A methionine lay on a helix of the serine-protein kinase RsbW from Tissierellia, its flexible, oily side chain beside an isoleucine and two leucines. With the charged residues nearby, this strip formed the site for a designed nanobody. All structures and binding effects described here were computed, and however reasonable they seem, none was measured.

Target sequence: MNDKIELKLPSKPEYISLIRLTASSIANNIDLNVDEIEDIKVCISEACINVLNFADTEEINVLFNLKEDGIYIEIKDVLEDIPEDVEHSKQGIMGLLIINSLMDSVEFKDSHIIMIKYI

Starting nanobody: QVQLQESGGGLVQPGGSLRLSCAASGSISRFIAMGWYRQAPGKQRELVAAILRNGSTYYADSVKGRFTISRDNAKNTVYLQMNSLKPEDTAVYYCTARSELELGDYWGQGTQVTVSS

The two are predicted to dock like this:
């Protein structure tokens, strides 16, 4: 299995719920339980909020990649090193802690976060 | 709308202990994270400790080994046990909670902790 689903949405808070619903729909098709799906949705929200707060972009870009060993979620323009002197910096730091705690693997590459939940 | 109420602050001598409580007006099991920030005069708020719904904890380096965060879901309360207190721990301590569907965090009104001879 190597299905890829791409979302490109305006960088606005109202579209986070659409991304979460999409993730739930996709994850229901693989062998993940309710708690694992909720963790994925939480981490998507935290990553998207990072984009809204810290990225200079007009789009939220999400790639779902369904692989044999799990779901791989890439979100473009997520800032790993949050500047301490900007608005929302403390919320962003907490958000990254949440992502690292709830996902099985987290990697930053070329200004993308890659979040993995294994099955 | 959940309200957070801190208690347990006060004046204590260096080396002493305090236990802060943060009582929520609703179930805390709905939050993905709860935690404590502190703000000393003239400083920015800093994250002191956090506890996630999966039980994972975080501590700032300055408090690691001295402070312990815990929760009691039956009492809808999060605690911060502060031991071996130092003058540098003097601050207003704020309880915070993160809901999964909201852009902002919930905050308490704060409780003063003063560590002084």
């Amino acid at each position: 299995m190597n299905d890829k689903i791409e979302l490109k949405l305006p960088s606005k808070p109202e579209y986070i719920s659409l991304i979460r619903l999409t993730a739930s729909s996709i994850a229901n098709n693989i062998d993940l339980n309710v708690d694992e799906i909720e963790d994925i949705k939480v981490c998507i929200s935290e990553a998207c909020i990072n984009v809204l707060n810290f990225a200079d972009t007009e789009e939220i870009n999400v790639l779902f990649n369904l692989k044999e060993d799990g779901i791989y979620i890439e979100i473009k323009d997520v800032l790993e090193d949050i500047p301490e002197d900007v608005e929302h910096s403390k919320q962003g730091i907490m958000g990254l802690l949440i992502i690292n705690s709830l996902m099985d693997s987290v990697e930053f590459k070329d200004s993308h976060i890659i979040m993995i939940k294994y099955i | 709308q959940v309200q957070l109420q801190e208690s347990g602050g006060g004046l204590v001598q260096p080396g002493g202990s305090l236990r802060l409580s943060c009582a929520a007006s609703g179930s805390i099991s709905r939050f993905i994270a709860m935690g404590w920030y502190r703000q000393a005069p003239g400083k920015q708020r800093e994250l002191v400790a956090a506890i996630l719904r999966n039980g994972s904890t975080y501590y700032a380096d300055s408090v690691k080994g001295r402070f312990t965060i815990s929760r009691d879901n039956a009492k809808n309360t999060v605690y911060l046990q502060m031991n071996s207190l130092k003058p540098e721990d003097t601050a207003v301590y704020y309880c915070t909670a993160r809901s999964e569907l909201e852009l902002g965090d919930y905050w308490g009104q704060g409780t003063q902790v003063t560590v002084s001879s």

Residues are numbered sequentially along each chain, without an antibody numbering scheme. Each step made one or more replacements in the parent, the best design up to that point.

Step 1 was A33I, at a CDR1 alanine that rested against the target's Ile98. Predicted binding was essentially unchanged, and the parent was kept. Isoleucine also reached the target's Met94, but the binder's Ala50 lost that methionine while its Thr96 gained it, suggesting that the packing had mostly been redistributed.

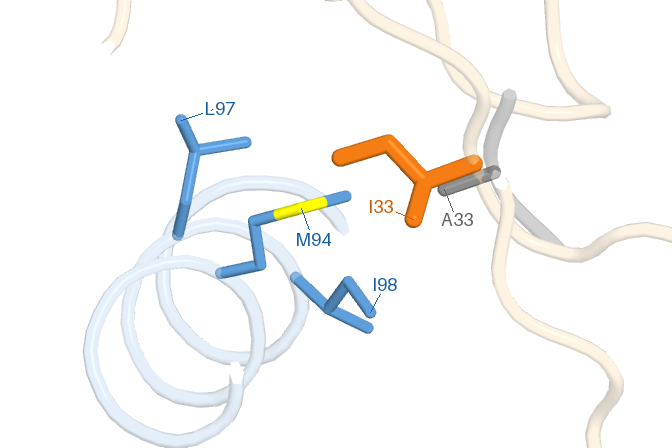
A33I beside Met94, Leu97 and Ile98, with the old side chain gray, the new one orange and the target's residues blue. Dashes in these pictures mark polar contacts in a single prediction; the text follows the consensus of the predictions, so the two can differ.

Step 2, R98M, replaced a CDR3 arginine that formed a salt bridge with the target's Glu46, hydrogen-bonded to its Gln91 backbone and lay against its Met94 and Ile98. Predicted affinity fell sharply, and no reliable pose emerged. Methionine can mimic arginine's hydrocarbon stem but lacks its charged tip, so the polar bonds were probably important.

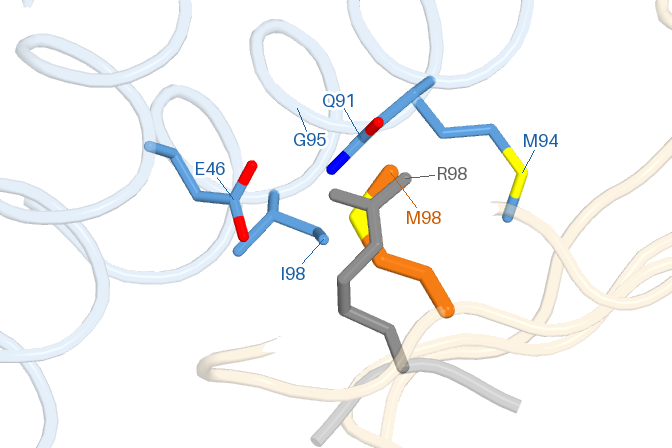
R98M with the target's Glu46, Gln91, Met94 and Ile98.

In step 3, A33F put an aromatic ring in place of the alanine touching the target's Ile98. Predicted binding was weaker. Phenylalanine met the target's Met94 and Ile98 just as isoleucine had, so the contacts alone did not explain the loss, though the rigid ring may have been too bulky.

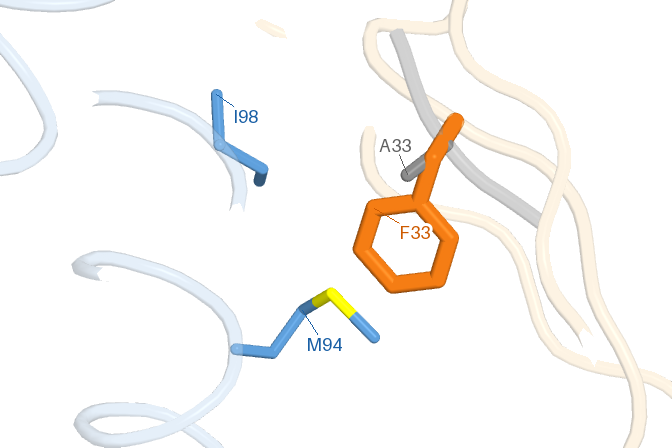
A33F with the target's Met94 and Ile98.

Step 4 combined I32M/L52M/L103Y/D105T. In the parent, Ile32 touched the target's Val42 and Ile98, Leu52 its Ile98 and Ser101, and Leu103 its Ile49, while Asp105 grazed its Gln91. Predicted binding stayed about level, and the set was dropped. Met52 added the target's Leu97, Tyr103 traded its Ile49 for a hydrogen bond to its Arg20, and Met32 lost its Val42. Gains and losses may have cancelled.

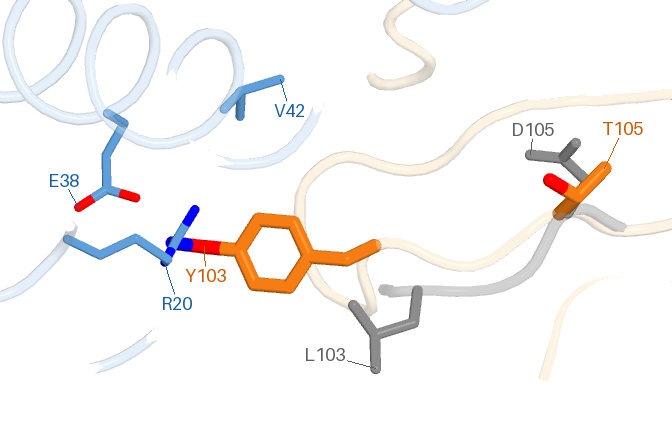
L103Y/D105T with the target's Arg20, Glu38 and Val42, the old binder laid onto the new pose.

Step 5, I32F, enlarged the CDR1 residue lying against the target's Val42 and Ile98. By the model, the variant was far less likely to bind. It could not be placed with confidence, perhaps because the ring did not fit where the smaller isoleucine had.

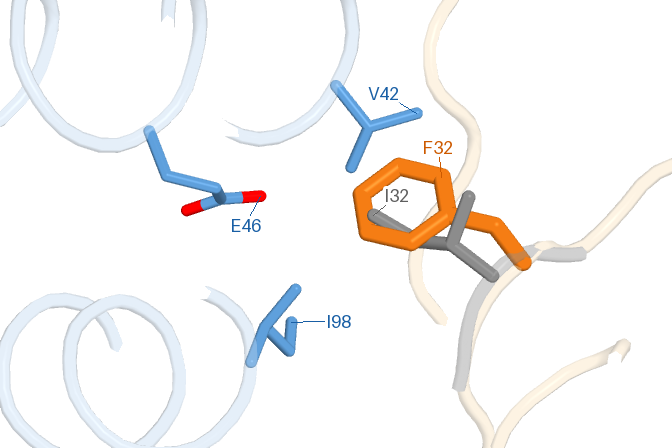
I32F with the target's Val42, Glu46 and Ile98.

Step 6 made R53L/Y58W in CDR2, where Arg53 brushed the target's Asp39 and Val42, and Tyr58 leaned on its Leu97. Predicted binding was greatly reduced, and the pose became uncertain. Either the loss of positive charge near an aspartate or the larger ring could have been responsible.

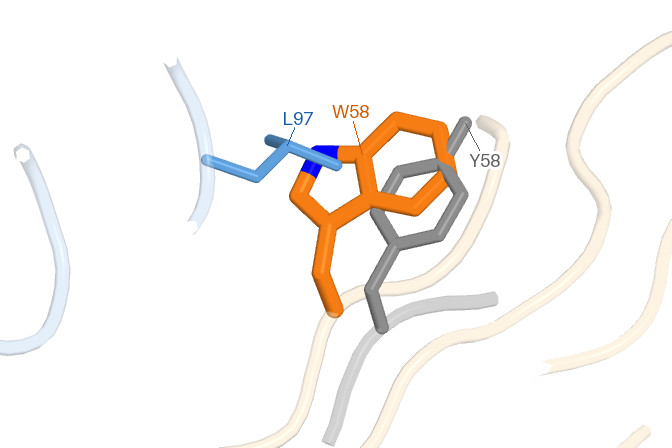
Y58W with the target's Leu97.

Step 7, L52R/E102T, changed the leucine against the target's Ile98 and Ser101, along with a CDR3 glutamate that had no lasting contact. The modelled interface deteriorated badly, leaving no dependable pose. A charge pushed onto the hydrophobic strip was the likelier cause, although the replacements were not tested separately.

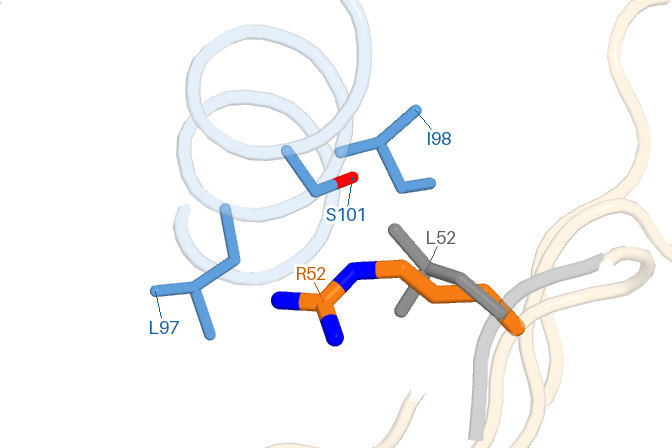
L52R with the target's Leu97, Ile98 and Ser101.

In step 8, R53E/E102F reversed the charge of the arginine near the target's Asp39 and Val42 and replaced the binder's unengaged Glu102. Predicted binding was much weaker. Neither new side chain held on to the target, whose Asp35, Glu38 and Asp39 may have repelled the binder's Glu53.

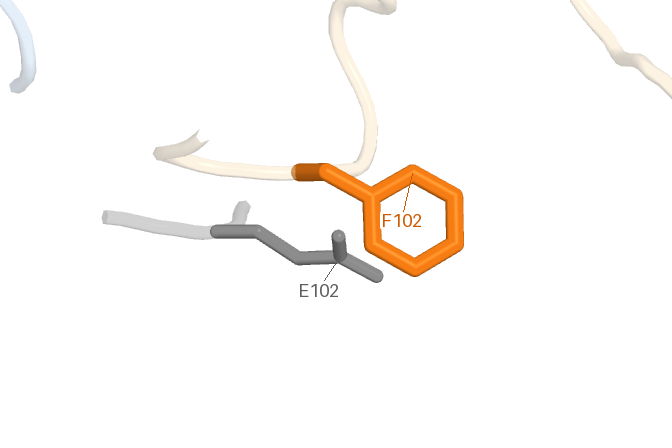
E102F, with no target residue close enough to be drawn.

Step 9, R53E/L101I, paired the same reversal near the target's Asp39 with a conservative change at a CDR3 leucine lacking a regular partner. Predicted affinity fell steeply. Neither new residue made a stable contact. Two large losses sharing R53E pointed toward charge repulsion, without isolating it.

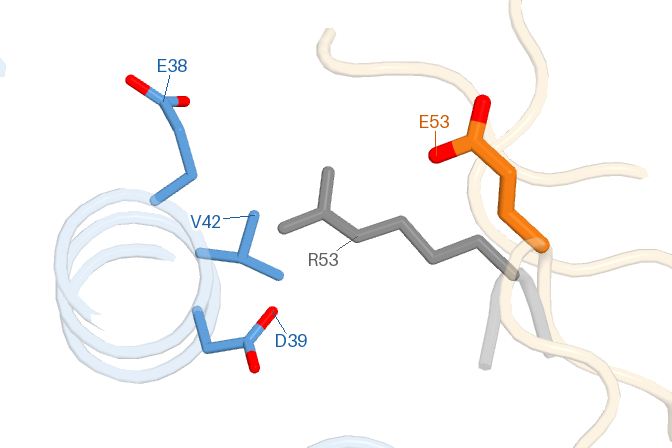
R53E with the target's Glu38, Asp39 and Val42.

Step 10 was A33S/R98Y. Both old residues touched the target's Ile98, and the arginine also bonded to its Glu46 and Gln91. The model rated this variant much less likely to bind and found no convincing pose. Tyrosine, like methionine in step 2, could not supply the salt bridge, though the polar serine may have contributed.

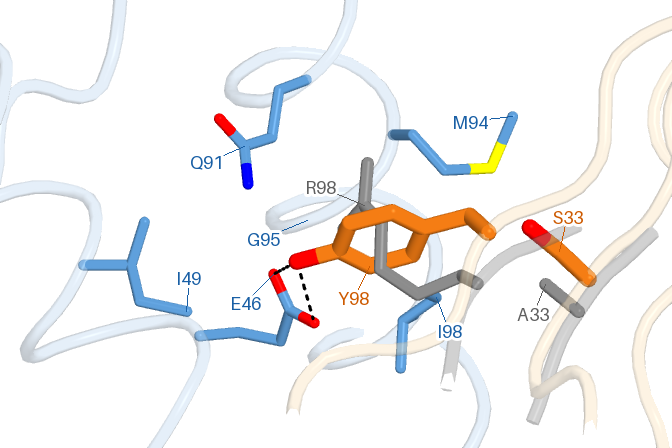
A33S/R98Y with the target's Glu46, Gln91, Met94 and Ile98.

Step 11, L52K/L103F, replaced two leucines, the first on the target's Ile98 and Ser101 and the second on its Ile49. Predicted binding was severely reduced, with no settled pose. As in step 7, a positive charge at binder position 52 was suspect, but the phenylalanine could not be excluded.

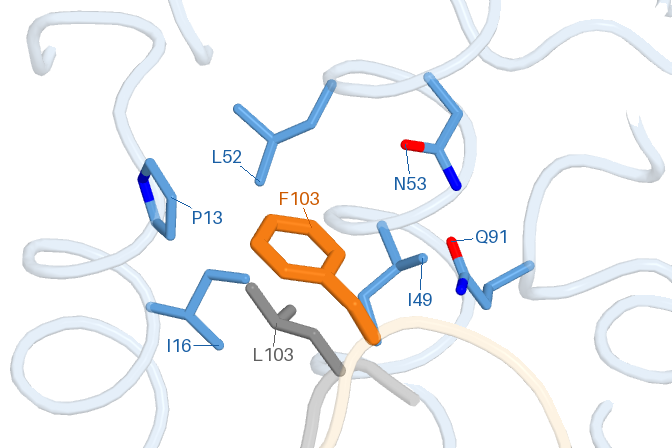
L103F with the target's Pro13, Ile16, Ile49 and Gln91.

Step 12 made L52F alone, at the leucine touching the target's Ile98 and Ser101. Predicted binding was improved, and this variant became the parent. Phe52 kept both contacts and added the target's Leu97. Methionine had reached the same residues in step 4 without a net gain, so either the broad, rigid ring packed better or the accompanying replacements had masked a benefit.

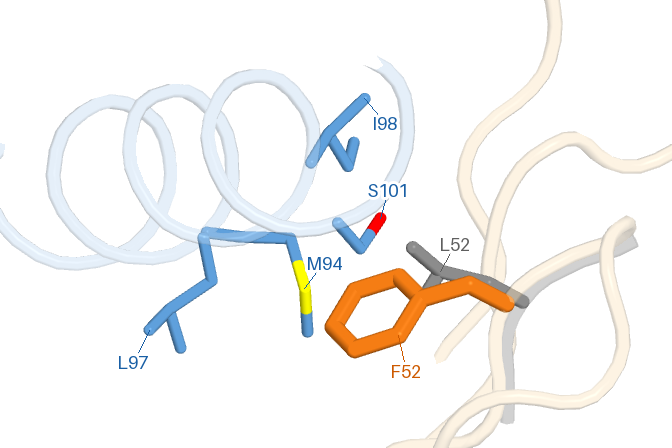
L52F with the target's Met94, Leu97, Ile98 and Ser101.

Step 13 introduced F52L/N54W/Y58L/E100Q. Phe52 covered the target's Leu97, Ile98 and Ser101, and Tyr58 shared that leucine. Asn54 hydrogen-bonded to the target's Ser101 backbone and touched its Leu102, while Glu100 paired with its Arg20 and lay by its Glu38 and Val42. The modelled interface deteriorated greatly, and no trustworthy pose remained. Removing two rings, a hydrogen bond and a salt bridge together left the blame impossible to assign.

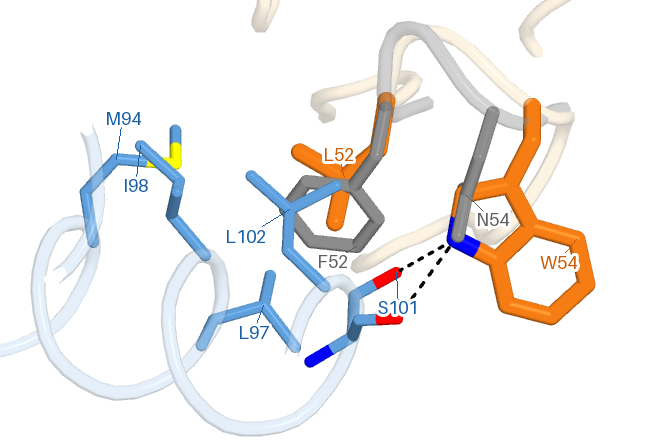
F52L/N54W with the target's Leu97, Ile98, Ser101 and Leu102.

Step 14 was R30S/A33V/L101I/L103H. Of these four residues, only Ala33 consistently touched the target in this parent, at Ile98. Predicted affinity rose, and all four replacements were carried forward. Val33 reached the target's Met94 as well, while the other three made no persistent contact. A small branched side chain may have filled the space without the bulk of isoleucine or phenylalanine, but valine was never tested alone.

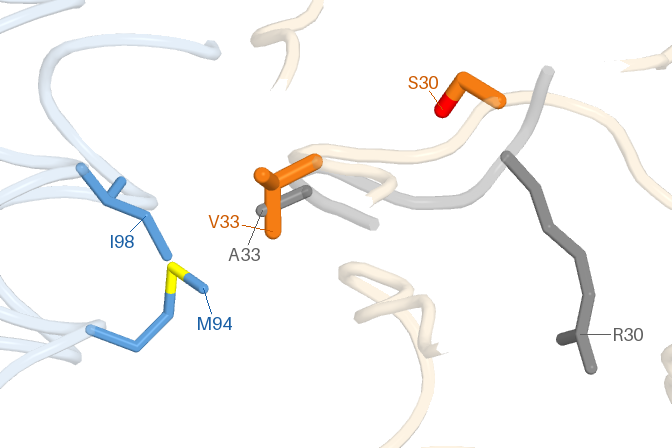
R30S/A33V with the target's Met94 and Ile98.

Step 15 made S99D/G104K in CDR3, where Ser99 had no regular partner and Gly104 skimmed the target's Gln91. Predicted binding was stronger, and the pair joined the parent. Neither new residue engaged the target steadily. Instead, the binder's Arg53 gained a hydrogen bond to the target's Asp35 backbone and contact with its Leu102, and the binder's His103 settled against the target's Val42. The effect was probably indirect, perhaps through a change in loop shape.

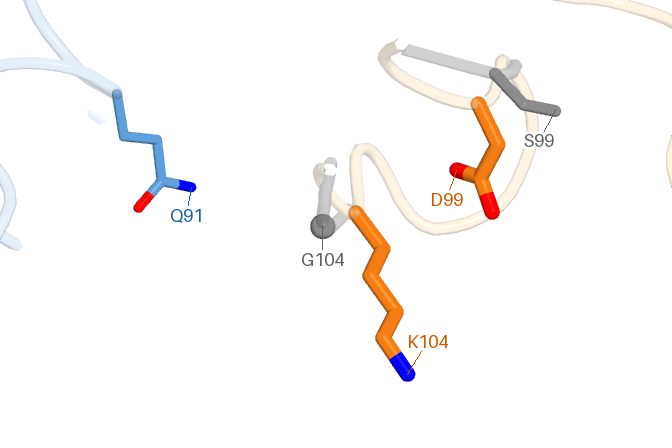
S99D/G104K with the target's Gln91.

In step 16, F52S/R53K replaced the ring on the target's Leu97, Ile98 and Ser101, and the arginine that by now bonded to its Asp35 backbone, formed a salt bridge with its Asp39 and touched its Leu102. Predicted binding was far weaker, and the model could not seat the nanobody reliably. Serine presumably gave up the hydrophobic packing, while lysine kept the charge but lacked arginine's forked array of hydrogen-bond donors.

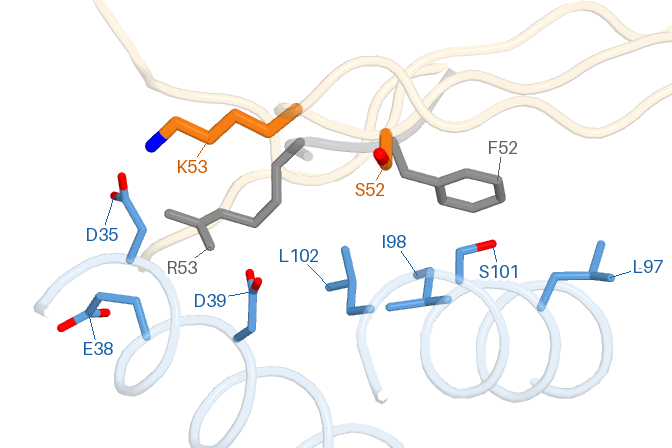
F52S/R53K with the target's Asp35, Asp39, Leu97, Ile98 and Leu102, the variant laid onto the parent's pose.

Step 17, S56A, removed the hydroxyl from a CDR2 serine in glancing contact with the target's Ser101. Predicted binding was about the same, so the parent stood. Alanine grazed the same residue, and the binder's Tyr37 picked up the target's Lys90. The hydroxyl apparently contributed little.

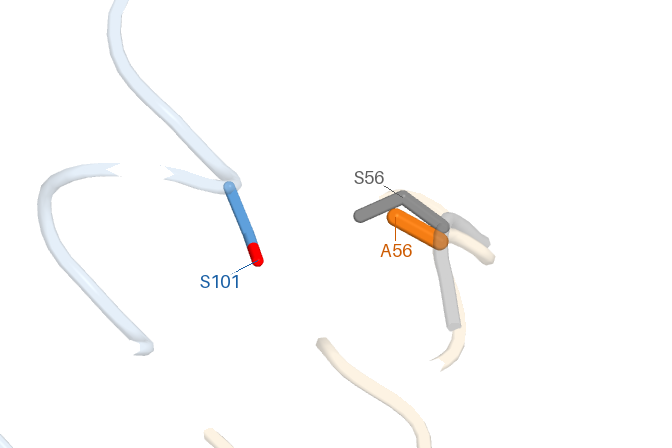
S56A with the target's Ser101.

Step 18 was N54T, at the asparagine bonded to the target's Ser101 backbone and resting on its Leu102. Predicted affinity fell by a wide margin. Threonine still touched that leucine and, like the binder's Ser56, hydrogen-bonded to the target's Ser101, but the backbone bond was gone. The contacts that the binder's Arg53 and His103 had gained in step 15 also vanished, suggesting that the shorter, branched side chain had shifted the nanobody.

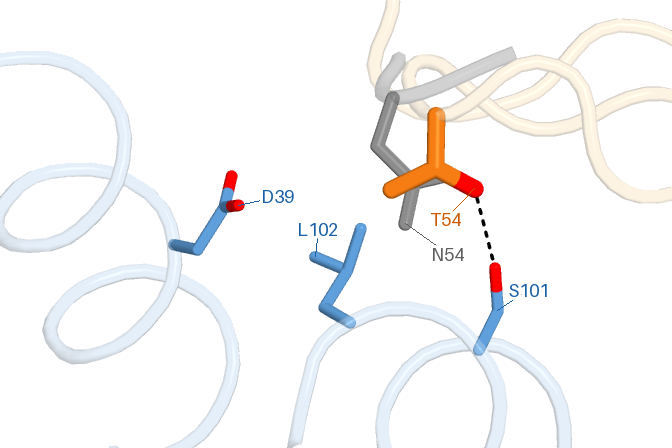
N54T with the target's Asp39, Ser101 and Leu102.

The best design was therefore the product of step 15, carrying R30S/A33V/L52F/S99D/L101I/L103H/G104K. Its predicted binding was far stronger than that of the starting nanobody, and its interface was modelled with confidence.

Final nanobody: QVQLQESGGGLVQPGGSLRLSCAASGSISSFIVMGWYRQAPGKQRELVAAIFRNGSTYYADSVKGRFTISRDNAKNTVYLQMNSLKPEDTAVYYCTARDEIEHKDYWGQGTQVTVSS

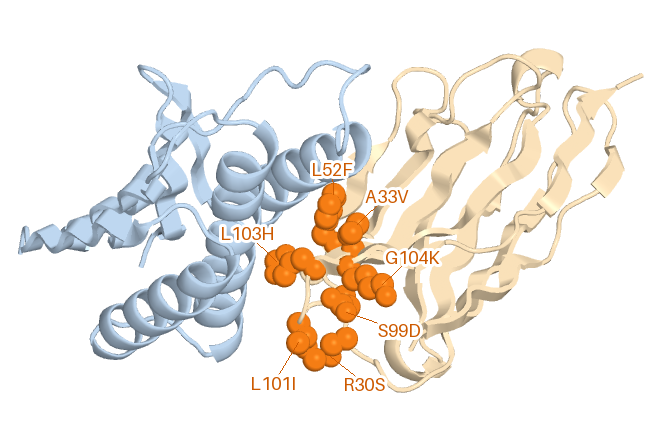
The final complex, with the target pale blue, the binder pale orange and the side chains that differ from the start as orange spheres.

The predictions favored a binder that covered the target's Met94, Leu97 and Ile98 with well-fitted hydrophobic side chains: isoleucine at binder position 32, a small residue such as valine at 33, and phenylalanine at 52, the only gain traced to a single replacement. The binder's Tyr37, Leu47 and Tyr58 completed that cover. Around it, they favored polar anchors, with Arg98 reaching the target's Glu46 and Gln91 backbone, Arg53 its Asp39 and Asp35 backbone, and Asn54 its Ser101 backbone. The binder's His103 added a hydrogen bond to the target's Glu46.

The predictions disfavored phenylalanine at binder positions 32 and 33, threonine at 54 and the loss of Arg98. On the less direct evidence of combined replacements, they also argued against a positively charged or small polar residue at 52 and a negative charge at 53.